The starting design was a 115-residue nanobody set against a helix-turn-helix DNA-binding protein from an Acidobacteriota bacterium. All structures and outcomes here were computed, and none was measured in an assay. Numbering runs sequentially along each chain, not by an antibody scheme.

Target: MRNRLEMIIAEMLEMGIRLPLARKDFEKAYLRLALEKNHGHRLATARSLGIHRNTLKNKLVKHRLSAISGNGKGRVRRAGEADSPRRKN

Starting design: EVQLVESGGGLVQTGDSLRLSCAASGSSIEGLLAAWFRQAPGKQRELVARVEPDDSTNYADFAKVRFTISRDTAKQTVYLQMSSLRPEDTAVYYCAVLLAFQIYWGQGTQVTVSS

The two are predicted to dock like this:
């Protein structure tokens, strides 16, 4: 009677995965895939997720995804990328 | 995704020590929750030890004194050092990691402790 999500959660519960880690790991996976869908572009990713770019930045740091998006901007090229988050910010 | 291969099991005598290894490939295990579980014949699988994303460790009560879990990120390996083994430690031991909201399991390695 369980869909795919419920099967994953049931296995996590069997293994003793506690709620804070499950929440954190779910969010990390969601953000990682959203970044991939948006080719590493932070502003576009934040817009697609319905959150402010600063909120996304904080979440990326929290999940250690900023090494992908930090100084290197993940998959985004640095100077010359029109999709830079500045004014663009 | 990540592949896990356990090794180091075998037949030993009461009082012996064993070190189990869980070699990971496909993805880094740095910063991932990793754990050892065991399943004895006719019993449900149970947690033995867990290393958290921040490298803190947690143990089942039966393992707190006799077993040590550790992670070597350079070798991409999770270890379970078992000492003072007893017949009730006889089980298949499984390595597991949580990655991308899924749990990946190894095939298991048999540990048999003769009385």
């Amino acid at each position: 009677m369980r869909n795919r999500l419920e099967m994953i959660i049931a296995e996590m519960l069997e293994m003793g995965i506690r709620l804070p880690l499950a929440r954190k790991d779910f969010e990390k996976a969601y953000l990682r895939l959203a970044l991939e869908k948006n080719h590493g572009h932070r502003l576009a990713t934040a817009r697609s997720l319905g959150i402010h770019r600063n909120t996304l930045k904080n979440k990326l740091v929290k999940h250690r995804l900023s090494a992908i998006s930090g100084n290197g901007k993940g998959r985004v090229r640095r100077a010359g990328e029109a999709d830079s988050p500045r004014r663009k910010n | 995704e990540v592949q896990l291969v356990e090794s180091g099991g075998g037949l030993v005598q009461t009082g012996d020590s064993l070190r189990l290894s869980c070699a990971a490939s496909g993805s880094s295990i740095e910063g991932l929750l990793a754990a050892w579980f065991r399943q004895a014949p006719g019993k449900q699988r149970e947690l033995v030890a867990r290393v958290e994303p921040d490298d803190s460790t947690n143990y089942a009560d039966f393992a707190k004194v006799r077993f040590t879990i550790s992670r070597d990120t350079a070798k991409q390996t999770v270890y379970l050092q078992m000492s003072s083994l007893r017949p009730e430690d006889t089980a298949v031991y499984y390595c597991a990691v949580l990655l991308a909201f899924q749990i990946y399991w190894g095939q298991g390695t048999q540990v048999t402790v003769s009385s």

The binder lay across a largely hydrophobic helical surface and an adjoining loop. In CDR3, Phe101 nestled among target Leu5, Ile8, Met12 and Phe26, with a backbone hydrogen bond to Asp25, while Leu98 and Ile103 flanked target Met12. Binder Leu33 and Pro53 met target Leu21. From the framework, Phe37 and Trp105 covered target Met15, Trp105 hydrogen-bonded to Glu11, and Arg45 formed a salt bridge with Glu14. Binder Arg50 sat near the like-charged target Arg18.

The short version for L98I/I103V: likely better binding. Binder Ile98 kept target Met12 and Ile17, gave up Leu21 and Asp25, and reached Met15. The smaller Val103 still covered target Glu11, Met12 and Met15. Closer nonpolar packing around Met15, which binder Ala96 now also touched, may have helped. Both mutations were carried forward.

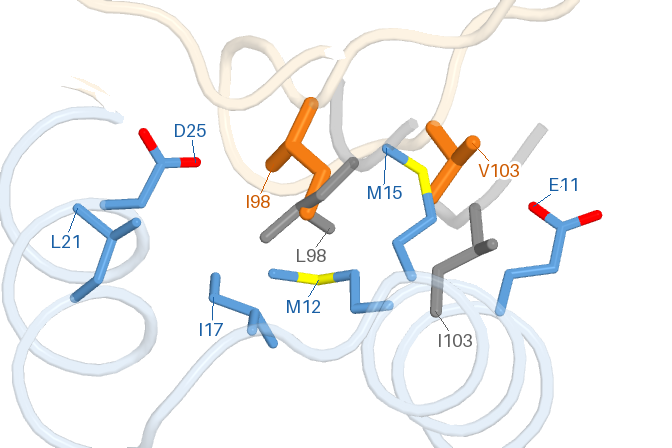
L98I/I103V near target Met12, Met15, Ile17 and Leu21, with old side chains gray, new ones orange and target residues blue. Only one of the repeated predictions is pictured each time, with dashes for its possible hydrogen bonds; the discussion ignores those that don't recur across predictions.

Introducing S27N/F101Q sharply decreased predicted affinity. No reliable binding mode emerged. Binder Ser27 had made no lasting contact, so the likelier cause was trading the Phe101 ring for a polar amide in a hydrophobic pocket.

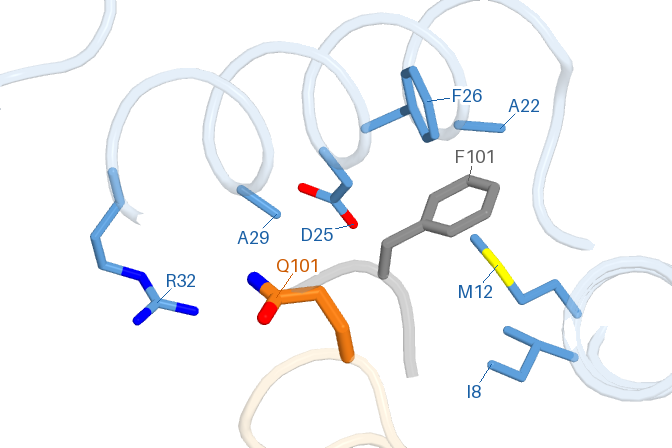
F101Q with target Ile8, Met12, Asp25 and Phe26.

The R50Y/F101V mutant was predicted to be a far weaker binder than the running best. It could not be placed with confidence. Tyrosine removed the like charge near target Arg18, but valine was probably too short to span the pocket from Leu5 to Phe26.

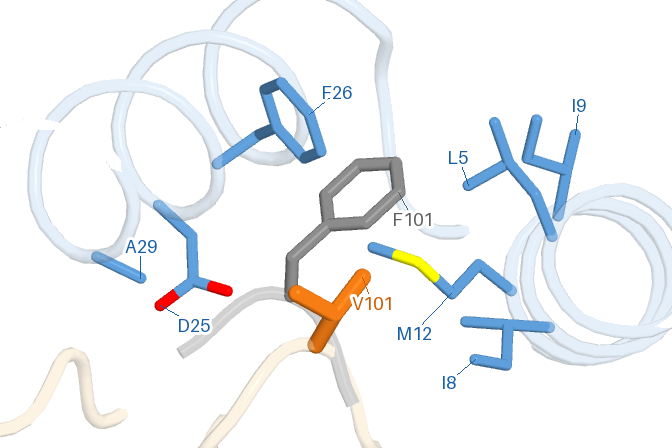
F101V with target Leu5, Ile8, Met12 and Phe26.

Mutant N58Y/A100D was computed to be affinity-enhancing. Binder Ala100 had only grazed target Asp25, Ala29 and Arg32, whereas Asp100 formed a salt bridge with Arg32. Position 58 had no stable contact before or after, making the new charge pair the more plausible explanation. Both mutations joined the running best.

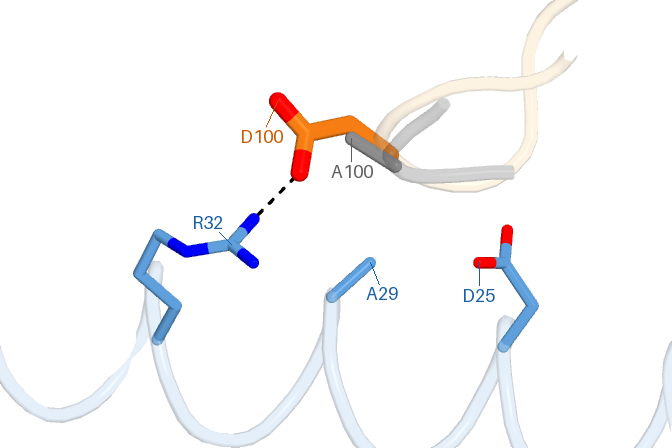
A100D with target Asp25, Ala29 and Arg32.

With L33R/D100N/F101Y, the binder was expected to grip the target far worse. The pose shifted. Neutral Asn100 lost the bridge to target Arg32, and Tyr101 left the pocket to lie against Asp25 and Ala29. Binder Arg33 hydrogen-bonded to the backbone of target Met15, but it and Pro53 both lost touch with Leu21. The one new hydrogen bond apparently could not offset these losses.

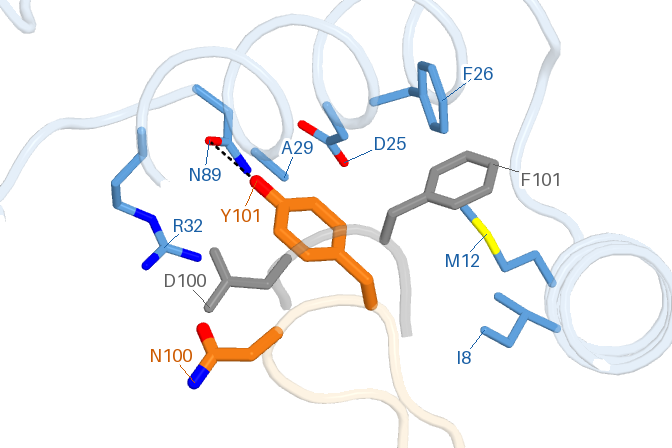
F101Y and D100N with target Met12, Asp25, Phe26, Ala29 and Arg32.

For L33V/L99S/D100I, the short version was likely much worse binding. The complex had no dependable arrangement. Isoleucine could not pair with target Arg32, and valine shortened a side chain that had covered Met15, Ile17 and Leu21. Binder Leu99 had only brushed target Asp25, though it may have supported the loop.

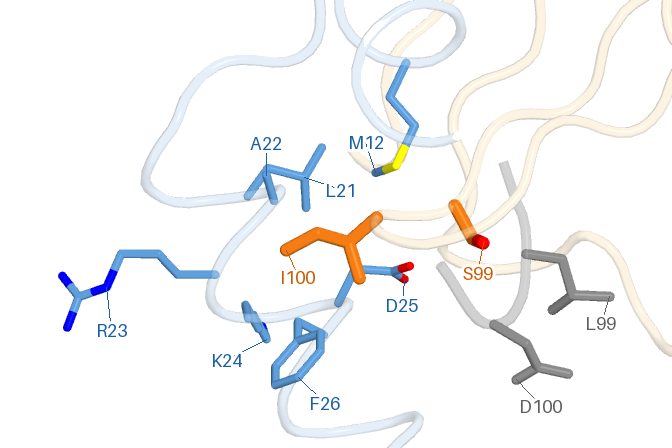
D100I and L99S laid onto the earlier design's pose, near target Leu21, Lys24 and Asp25.

Introducing V97L/I98T lowered the modelled affinity. Binder position 97 only skimmed target Met15 in either form. Thr98 kept Met15 and Ile17 but lost Met12, suggesting that a smaller, partly polar side chain suited this greasy patch less well. A new hydrogen bond from binder Arg50 to the target Met15 backbone did not rescue the mutant.

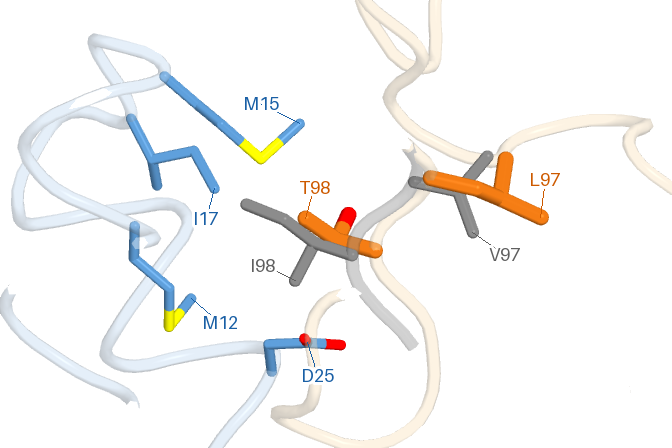
I98T and V97L with target Met12, Met15 and Ile17.

The D100G/V103L mutant was a much weaker binder than the running best in the prediction. No trustworthy pose was found. Glycine removed the charge facing target Arg32 and may have loosened CDR3, while leucine changed the shape presented to Glu11, Met12 and Met15. Either could have been responsible.

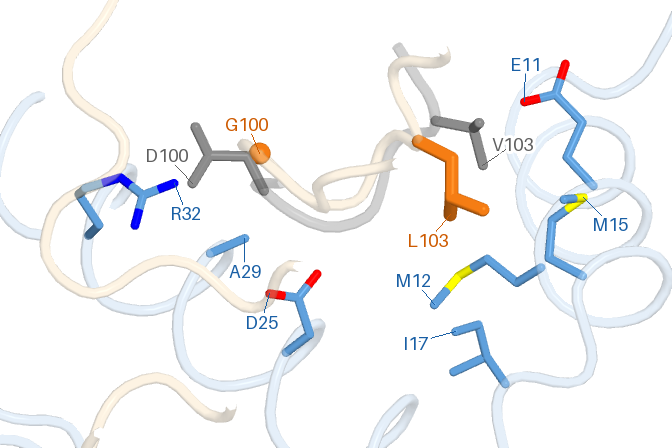
V103L and D100G with target Glu11, Met12, Met15 and Arg32.

Mutant L33A/A34M/I98L was classed as likely affinity-enhancing. The restored Leu98 again reached target Leu21 and Asp25 alongside Met12 and Ile17. Binder Ala33 withdrew to marginal contact, and Met34 barely met the target. Binder Arg50 gained a hydrogen bond to the target Met15 backbone, and Phe101 regained Leu5. Shrinking position 33 may have made room for leucine at 98, though this was not tested separately. The trio was carried forward.

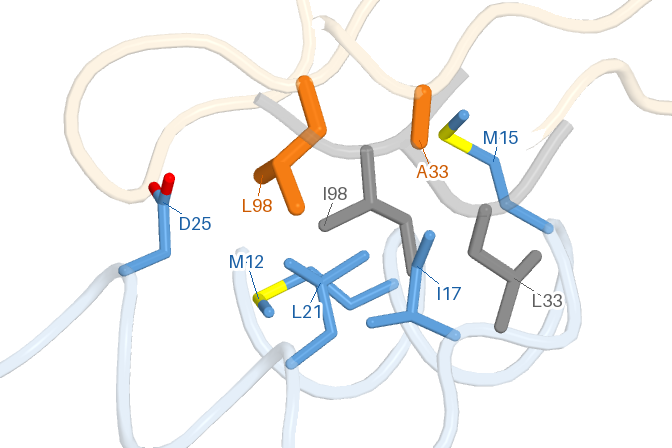
I98L and L33A with target Met12, Met15, Ile17, Leu21 and Asp25.

With L32I/F101S, the predicted grip was far worse. Binder position 32 stayed clear of the target. Ser101 added a hydrogen bond to target Asp25 but abandoned Leu5, Ile8, Met12 and Phe26, and binder Asp100 lost its backbone bond to Asp25. A polar contact seemed a poor substitute for a filled pocket.

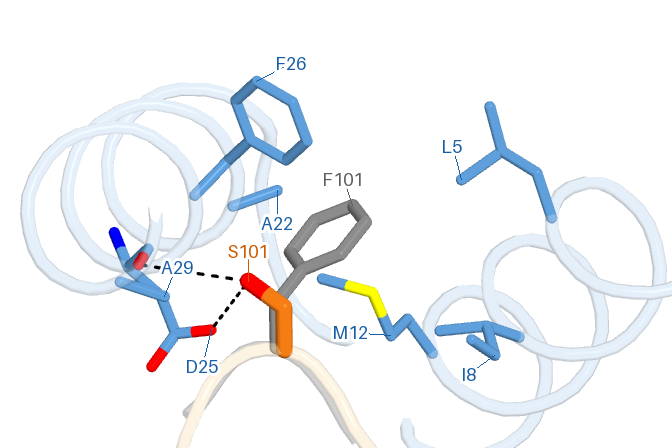
F101S with target Leu5, Ile8, Met12, Asp25 and Phe26.

In short, R50S/V97I/L98V likely bound far worse. Binder Ser50 escaped the repulsion from target Arg18 but gave up the Met15 backbone bond and the contact with Gly16. Val98 touched Met15 and Ile17 while losing Met12, Leu21 and Asp25, and position 97 remained peripheral. As with threonine, a short side chain at 98 appeared to reach too little.

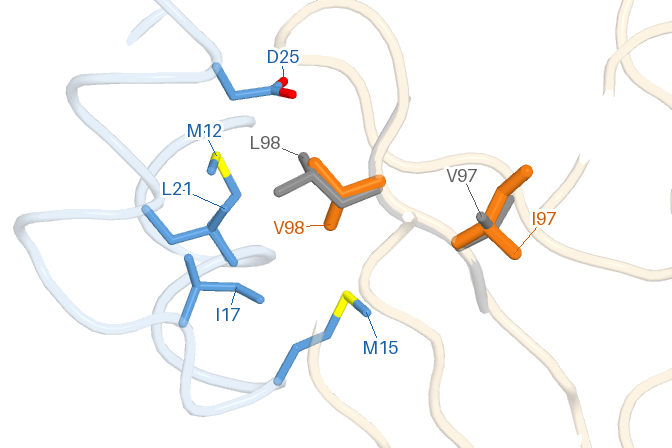
L98V and V97I with target Met12, Met15, Ile17 and Leu21.

Introducing A33W/F101A greatly decreased the computed affinity. Binder Trp33 lay against target Met15, Ile17 and Leu21, but Ala101 retained only its backbone bond to Asp25. Binder Arg45 also lost its bridge to target Glu14, and Arg50 its bond to Met15. Added bulk at 33 evidently did not compensate for the vacated pocket.

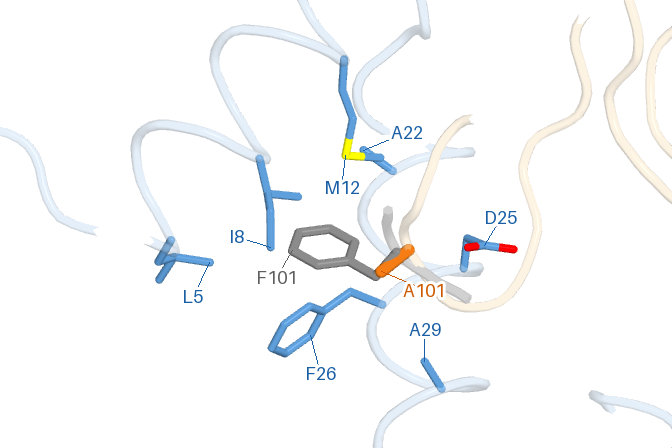
F101A with target Leu5, Ile8, Met12 and Phe26.

The S27A/P53L/V103K mutant was modelled as far weaker than the running best. Its placement was unresolved. Lysine put a charge where valine had covered target Met12 and Met15, probably a cost even with Glu11 nearby. Replacing binder Pro53, which rested on target Leu21, may also have reshaped CDR2. Ser27 had been away from the interface.

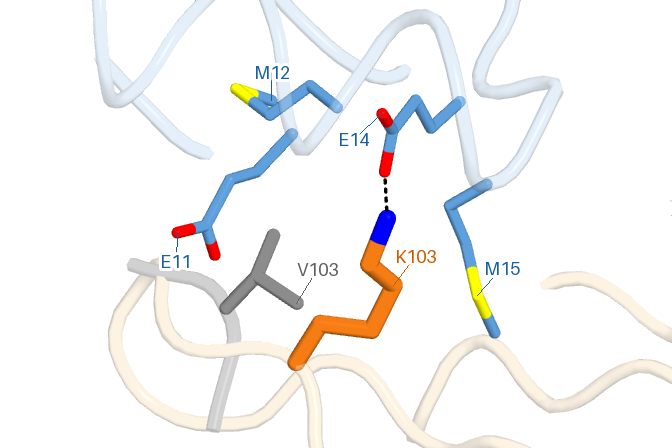
V103K with target Glu11, Met12, Glu14 and Met15.

Mutant S27A/F101Y was predicted to be strongly affinity-lowering. Binder position 27 again made no contact. Tyr101 stayed against target Ile8, Met12 and Phe26 and kept the backbone bond to Asp25, losing only Leu5. That small change hardly explained so large a drop, although burying a hydroxyl among nonpolar residues could have been costly.

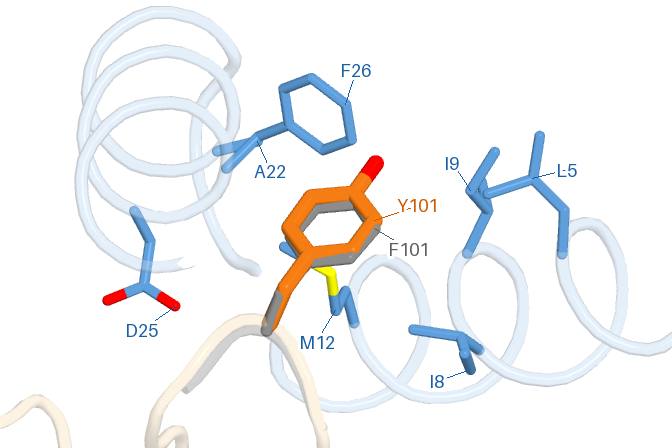
F101Y with target Leu5, Ile8, Met12, Asp25 and Phe26.

With E30S/V103I, the binder was expected to grip the target about the same. Binder position 30 was out of contact either way, and Ile103 covered target Glu11, Met12 and Met15 just as valine had. The site seemed to accept either β-branched residue. The running best was unchanged.

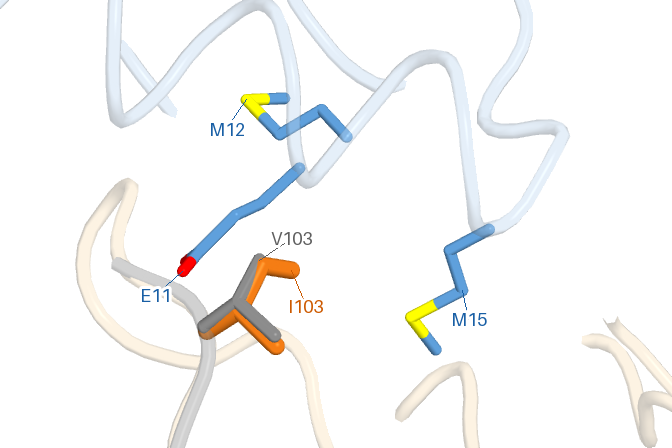
V103I with target Glu11, Met12 and Met15.

The short version for F101L/Q102L: likely far worse binding. Binder Leu101 kept the backbone bond but settled against target Asp25, Phe26 and Ala29, leaving Leu5, Ile8 and Met12. Leu102 picked up Ile8, which glutamine had only grazed. Hydrophobicity alone apparently could not replace the reach and flat shape of the phenyl ring.

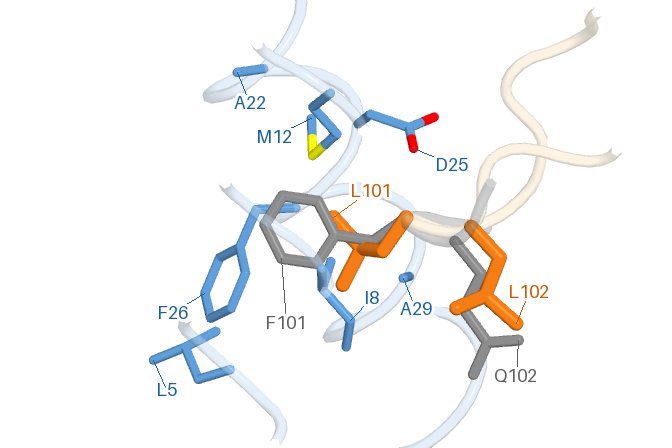
F101L and Q102L with target Ile8, Met12, Asp25, Phe26 and Ala29.

The best design overall came from the L33A/A34M/I98L mutant and differed from the start by L33A/A34M/N58Y/A100D/I103V. It was predicted to bind far better than the starting design, with moderate confidence in the modelled interface.

Final design: EVQLVESGGGLVQTGDSLRLSCAASGSSIEGLAMAWFRQAPGKQRELVARVEPDDSTYYADFAKVRFTISRDTAKQTVYLQMSSLRPEDTAVYYCAVLLDFQVYWGQGTQVTVSS

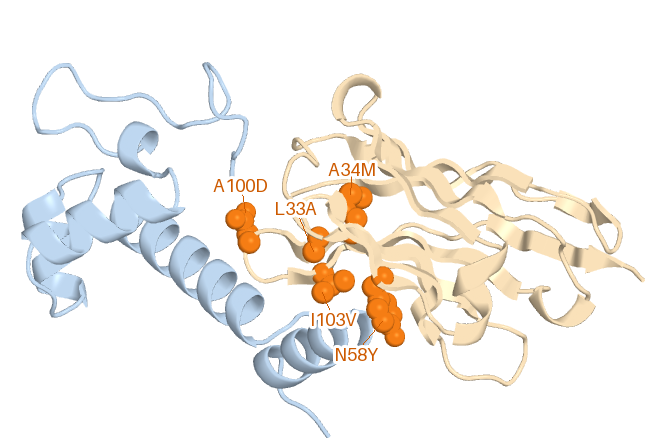
The whole final complex, with the target pale blue, the binder pale orange and side chains that differ from the start as orange spheres.

The predictions favored, above all, phenylalanine at binder position 101, filling the pocket of target Leu5, Ile8, Met12 and Phe26 while its backbone bonded to Asp25. Every mutant that replaced it fared far worse, though each carried other mutations too. They also favored aspartate at 100 facing target Arg32, leucine or isoleucine at 98 over Met12 and Ile17, and valine or isoleucine at 103 against Met12 and Met15. In the best design, Leu98 came with a small alanine at 33.

Around that core, the binder kept Phe37 on target Met15, Arg45 paired with Glu14, Trp105 bonded to Glu11, Pro53 on Leu21 and Arg50 bonded to the Met15 backbone. The first three were never varied. The predictions argued against smaller or more polar side chains at 98 and 101 and, less cleanly, against removing the charge at 100 or placing lysine or leucine at 103.